The target is a HEPN domain-containing protein from Thermus.

Target sequence: MRGEAERWLRRALEDLDAAFSLEASRHPDVLAFLAQQAVEKALKAVWVQLGLLPPRTHDLAYLWEEVEDKVKASLNPDHLDFLTRFGVQARYPDLEVLPEEAREALSLAQVLVAELRRWLHDR

Starting minibinder sequence: GIVDFLRVLFRGNFSKDEQVELFRQEAVREGKGEEFEKIVAKARANESLSPWKKFRRIKRRFYFLVLGLDADEFGFADDQ

In silico complex, binder last:
Amino acid sequence: MRGEAERWLRRALEDLDAAFSLEASRHPDVLAFLAQQAVEKALKAVWVQLGLLPPRTHDLAYLWEEVEDKVKASLNPDHLDFLTRFGVQARYPDLEVLPEEAREALSLAQVLVAELRRWLHDR
Amino acid sequence: GIVDFLRVLFRGNFSKDEQVELFRQEAVREGKGEEFEKIVAKARANESLSPWKKFRRIKRRFYFLVLGLDADEFGFADDQ
């Protein structure tokens, strides 16, 4: 694994760990945002591992679509679009995140980051 | 307004076609209906895009046009 890719993955895992320290009933918006950020950073680690410059985007389906042919993993773009919503919601303070949405976001992020980490470690 | 629209969009179980209709209605409410129809027409005319990519392009351009979200933050500006 390339050194820059390793730094991106480490930051993704730090965001995921921080998300796990939160309770969805207390901080659903921050939790869901950290879940989105963890997957975003893990996808950017994949871009860097492939020698590509990751764009400045929060659109997870875009980040995946542009590299999926080079990565031997299968990510569900509907899950990626679901997570991307929390980047949008962060821009609107009056739009609340529900606890069940935050729990689902964390569950999906956990699986998606693990898939990308496995691929990155096999390099 | 926009917050109410996003609440409906995110918590409804809408098909992709139904979501495009919701985007259209919100663009019209914001006085940007004509610009939105150009986005839809351009995406649909692009035969190199799968149906999922057409939908995603329409959604990203709607987010920029109507919500003011940075296109670079949500995909890019390659839809010129």

All structures and outcomes here come from model predictions, and none has been measured in an experiment.

The first round makes three mutations in the binder: F to E at position 10, K to N at position 59 and F to K at position 74. Predicted affinity is far lower. In the starting design, F10 lies against the target's R85, V88, Q89 and L95, K59 forms a salt bridge with target D81, and F74 rests on target T84 and V88. The model cannot place the variant reliably. Putting charges where aromatic rings sat is a plausible cause, though the mutations cannot be judged separately.

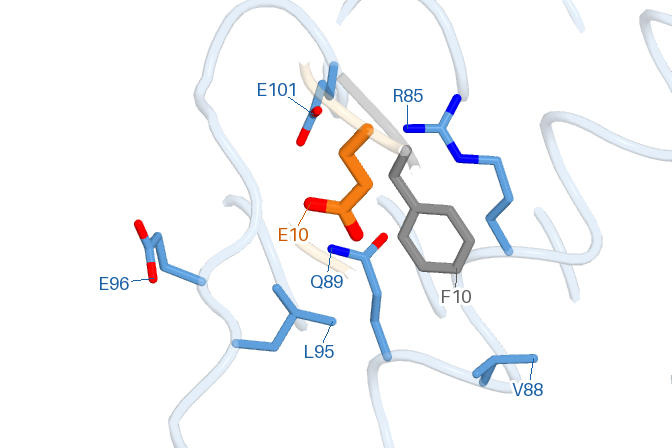
F to E at position 10, overlaid on the earlier pose near target R85, V88, Q89 and L95, with the old side chain gray, the new one orange and target residues blue. Dashes in these pictures mark polar contacts in a single prediction; the text counts only contacts that most of the models share.

Round two tries R to E at position 11 and R to Q at position 56. This variant scores far below the start. The binder's R11 normally pairs with target E96 and E101, and its R56 with target D59 and E65. No dependable pose emerges, but reversing one positive charge and removing another probably suits these acidic patches poorly.

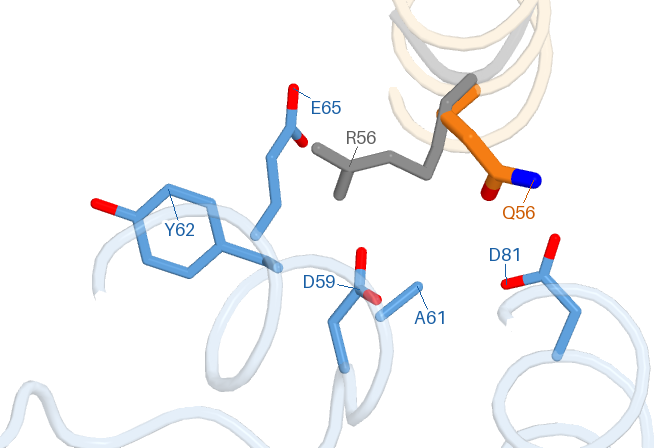
R to Q at binder position 56, overlaid on the earlier pose near target D59, Y62 and E65.

Next come I to M at position 2, K to N at position 53 and F to M at position 74. The result is a poorer predicted binder. M2 keeps the contact with target Y92, but N53 gives up the salt bridge to target E65. M74 only grazes target R56, leaving the T84 and V88 surface that the ring covered. Either loss could matter.

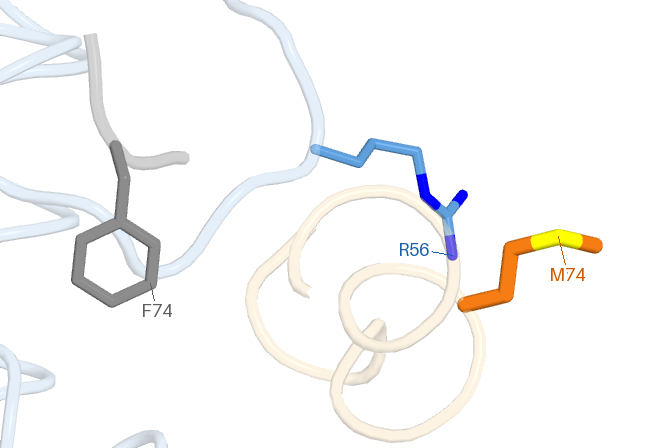
F to M at position 74 beside target R56, with the old binder overlaid on the new pose.

Round four pairs K to Q at position 59 with A to P at position 77. The pair is computed to be favorable and gives us a new working design. Q59 trades the salt bridge with target D81 for a hydrogen bond, while P77 brushes target Y62 where alanine had no lasting contact. Proline may help by stiffening the loop, but the contacts alone do not explain the gain.

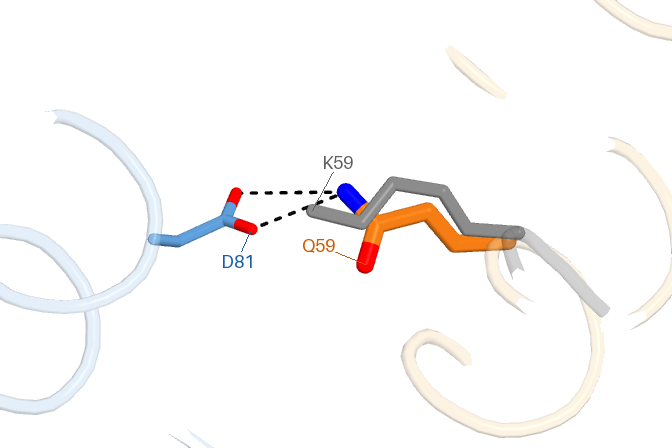
K to Q at position 59, next to target D81.

On that background, round five makes L to V at position 6, L to Y at position 69 and F to N at position 76. By the model, this variant is less likely to bind. The shorter V6 still reaches target Y92 but loses L95, and Y69 moves from target V88 to R91 and Y92. Position 76 has no stable contact before or after. The binder's I2 and V3 also let go of target Y92, suggesting that the first helix sits less snugly.

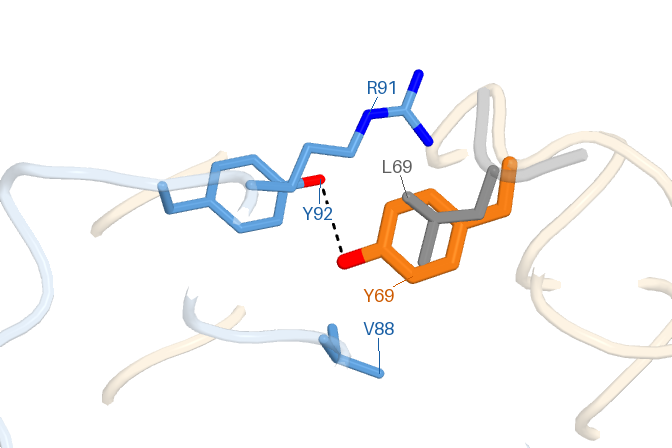
L to Y at position 69, with target V88, R91 and Y92.

Round six combines F to Y at position 10, R to Y at position 11 and R to A at position 60. Predicted affinity is much lower. Beforehand, F10 nestles against target R85, V88 and L95, R11 pairs with target E96 and E101, and R60 just reaches target D59 and E65. The variant has no trustworthy pose to inspect, but removing arginines that face acidic residues is one likely cost.

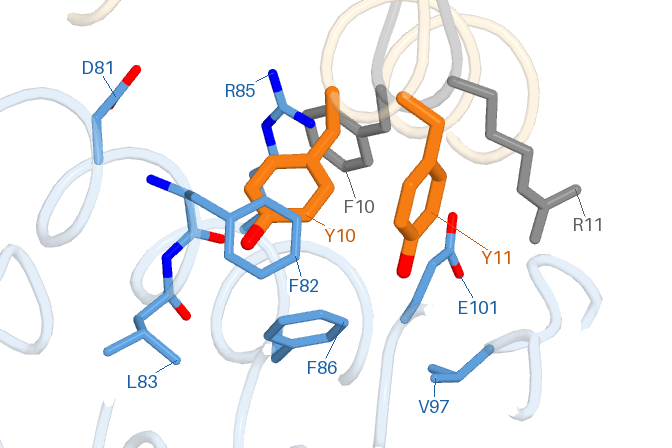
F to Y at position 10 and R to Y at position 11, overlaid on the earlier pose near target R85, F86 and E101.

The seventh round brings R to K at position 56, F to V at position 64 and F to Y at position 74. It scores above the working design, and all three mutations are carried forward. K56 preserves the salt bridges that arginine now makes with target D59 and D81, and position 64 stays off the target. Y74 keeps the ring's contacts with target H58, T84, G87 and V88 while adding hydrogen bonds to the backbone of G87 and V88. Its hydroxyl is an appealing explanation, although it is not tested alone. Elsewhere, binder R60 settles against target Y62, and binder Q59 loses its hydrogen bond.

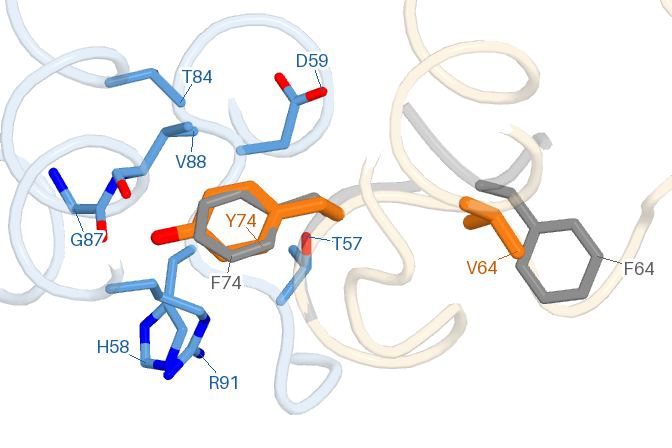
F to Y at position 74 and F to V at position 64, with target H58, T84, G87 and V88.

Round eight tests F to L at position 14, Q to A at position 25 and K to A at position 38. Predicted affinity is essentially unchanged, so the working design stays. None of these positions holds on to the target in either version. Binder V3 loses target Y92 and binder R11 loses its salt bridge to target E96, apparently at little net cost.

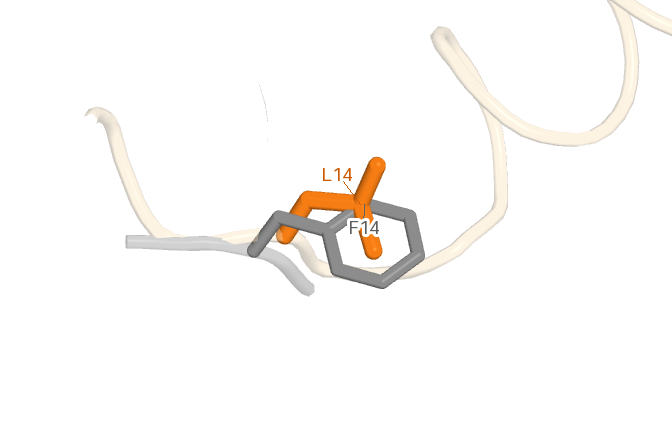
F to L at position 14, with no target residue near enough to draw.

In round nine, the mutations are R to M at position 11, R to Q at position 60 and L to I at position 67. They make a far poorer predicted binder. M11 keeps none of arginine's contacts with target E96, L98 and E101. Q60 offers a hydrogen bond to target D59 in place of salt bridges to D59 and E65, and I67 loses a backbone hydrogen bond to target Y92. Again, the acidic patches seem to need positive partners.

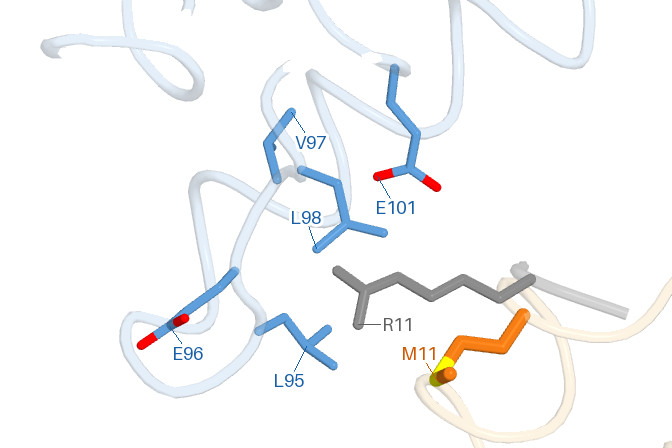
R to M at position 11, near target E96, L98 and E101.

Round ten introduces F to L at position 10, R to S at position 11 and E to Q at position 73. The combination is computed to be strongly unfavorable. L10 retains target R85 and Q89 but misses V88 and L95, and S11 falls out of contact. Q73 keeps its backbone hydrogen bonds to target T57 and H58, yet a neutral amide cannot form glutamate's salt bridge with target R91. Lost packing and lost charge pairing may both contribute.

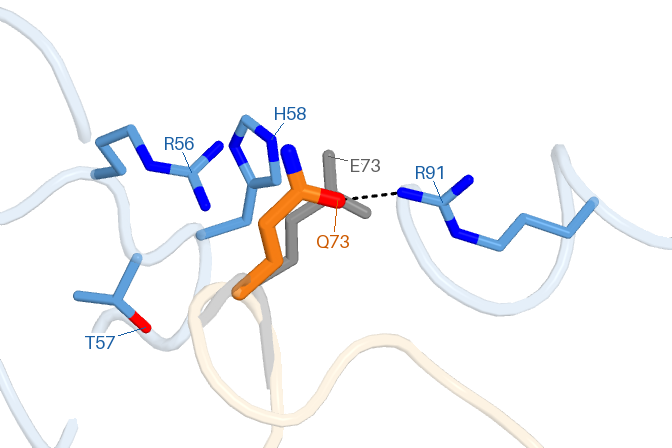
E to Q at position 73, among target R56, T57, H58 and R91.

Then come L to F at position 69, D to P at position 72 and E to Y at position 73. This set scores below the working design. F69 adds contact with target Y92, and position 72 remains at the fringe of the interface. Y73 gives up both the salt bridge to target R91 and the backbone pairing with target H58, and its neighbor Y74 also slips off H58. The added contact probably cannot make up for a less well seated loop.

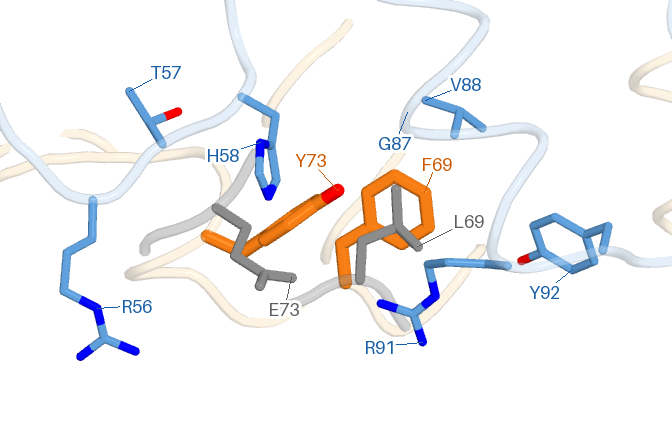
E to Y at position 73 and L to F at position 69, with target H58, V88, R91 and Y92.

Round twelve takes E to Y at position 73 together with Y to A at position 74. The model finds binding less likely. Y73 reaches target V88 but abandons H58 and R91. Alanine is too small to cover the surface Y74 occupied around target T84, G87 and V88, and merely skims target T57. A ring at position 73 appears to be no substitute for one at 74.

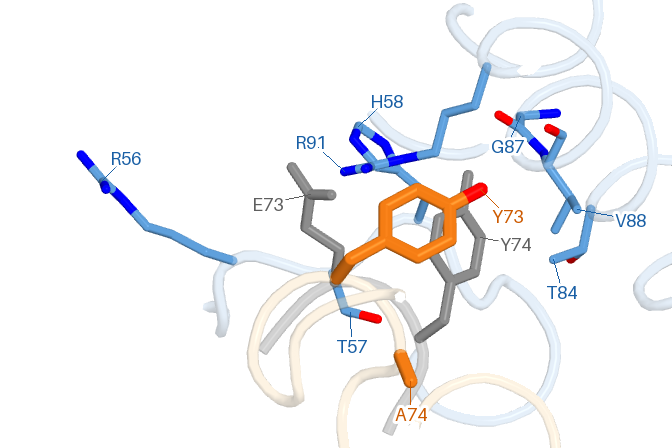
E to Y at position 73 and Y to A at position 74, with target H58, T84, G87, V88 and R91.

Round thirteen makes V to W at position 3, L to Y at position 67 and Y to H at position 74. Predicted affinity ends up far lower. In the working design, V3 fits against target Y92, D94 and L95, L67's backbone bonds to target Y92, and Y74 bonds to target G87 and V88. The variant's placement is uncertain, so crowding near Y92 and histidine's shorter reach are only possible explanations.

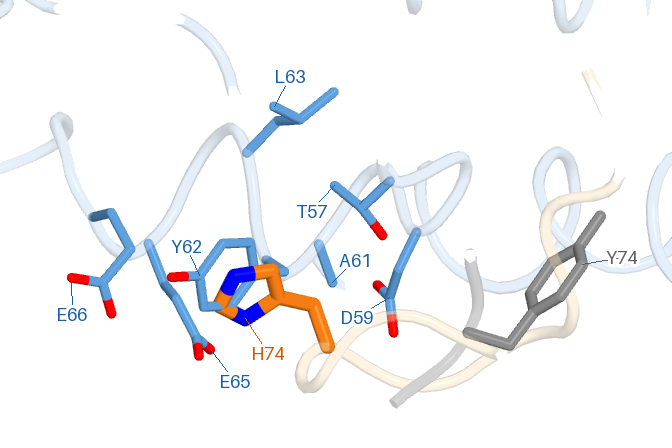
Y to H at position 74, overlaid on the earlier pose, with target T57, D59, Y62 and E65.

Round fourteen tries F to L at position 14, E to A at position 34 and F to A at position 76. The variant is a better predicted binder and becomes the working design. Positions 14 and 34 have no persistent contact before or after, and A76 gives up the ring's contact with target Y62. Binder W52 gains target D78, while binder V3, R7 and F10 each shed some contact. These shifts do not account for the improvement.

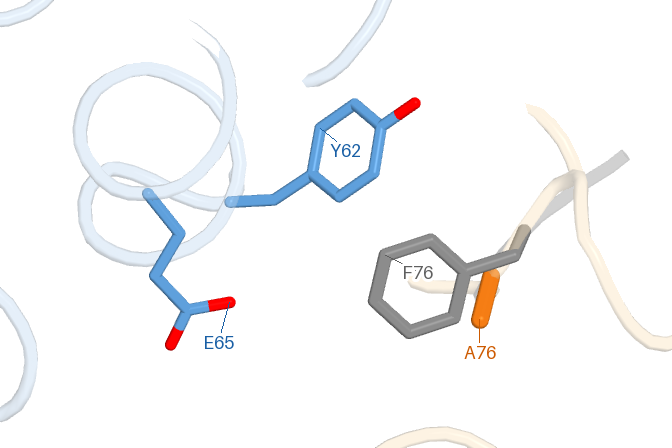
F to A at position 76, near target Y62 and E65.

From there, round fifteen tests L to Y at position 6, L to F at position 69 and E to D at position 73. By the model, binding is much less likely. Y6 adds target V88, F69 adds target R91, and D73 keeps the R91 salt bridge while gaining one to target R56. However, D73 loses a hydrogen bond to target H58, and binder R7, W52 and Y63 lose packing contacts. Bulkier rings or the shorter acid may disturb the wider fit despite the local gains.

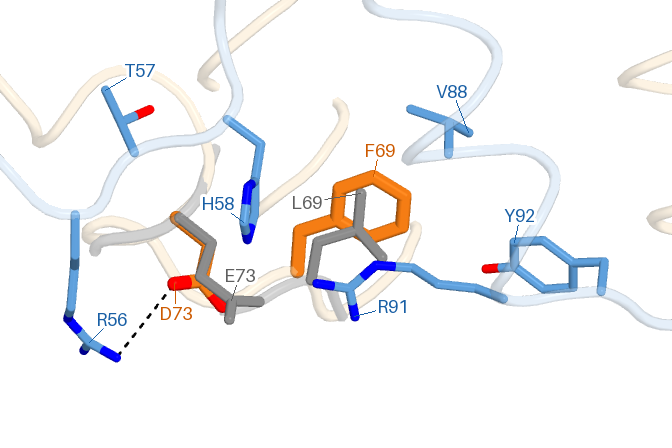
E to D at position 73 and L to F at position 69, with target R56, H58, V88 and R91.

Round sixteen combines R to F at position 11, R to K at position 60 and E to M at position 73. It scores far below the working design. F11 leans on target F82, F86 and E101 but cannot form a salt bridge. K60, though still positive, loses target D59, Y62 and E65, perhaps for lack of arginine's reach. M73 keeps the backbone bonds without pairing with target R91. Every mutated site thus loses a charge interaction, which may explain the drop.

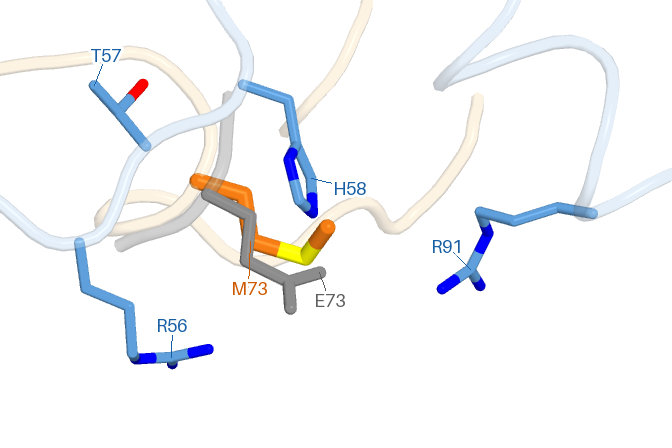
E to M at position 73, among target R56, T57, H58 and R91.

Round seventeen brings D to N at position 72, E to F at position 73 and Y to F at position 74. Together they are computed to be highly unfavorable. N72 loses a salt bridge to target R56, and F73 loses one to target R91. F73 now lies on target G87 and V88, where Y74 used to sit, while F74 shifts to target D59 without tyrosine's hydrogen bonds. The loop seems to rearrange once its polar anchors are gone.

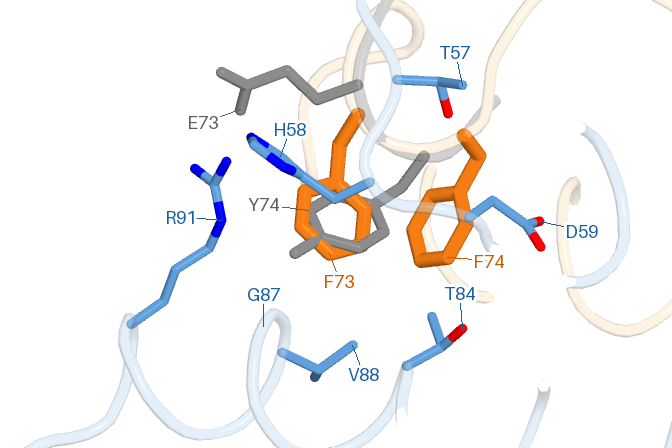
E to F at position 73 and Y to F at position 74, with target H58, D59, G87, V88 and R91.

The best design overall is the one from round fourteen, which also carries the mutations of rounds four and seven. Its predicted affinity is far higher than the start's, and its interface is modelled with confidence.

Final sequence: GIVDFLRVLFRGNLSKDEQVELFRQEAVREGKGAEFEKIVAKARANESLSPWKKFKRIQRRFYVLVLGLDADEYGAPDDQ

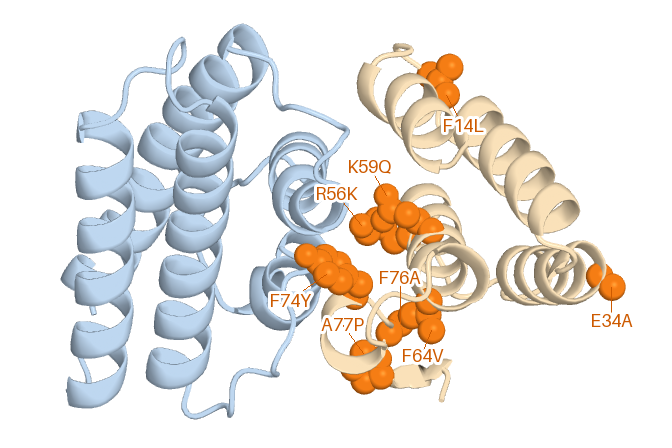
The final complex, with the target pale blue, the binder pale orange and side chains that differ from the start as orange spheres.

Since every round changes several residues, what this target wants has to be inferred from recurring patterns. On the binder's first helix, the predictions favor leucine at 6 against target Y92 and L95, phenylalanine at 10 against target R85, and especially arginine at 11 beside target E96 and E101. Every variant lacking that arginine scores far lower. On the fourth helix, they favor positive side chains, lysine or arginine at 56 and arginine at 60, facing the target's D59, E65 and D81. A neutral glutamine serves at 59.

In the following loop, the preferred charge flips. The predictions favor aspartate at 72 for target R56, glutamate at 73 for target H58 and R91, and tyrosine at 74 to cover the surface around target G87 and V88 while hydrogen bonding to its backbone. They argue against neutralizing these charge pairs, shrinking the rings at 10 and 74, or swapping the leucines at 6 and 69 for aromatics, even where a larger side chain picks up new contacts.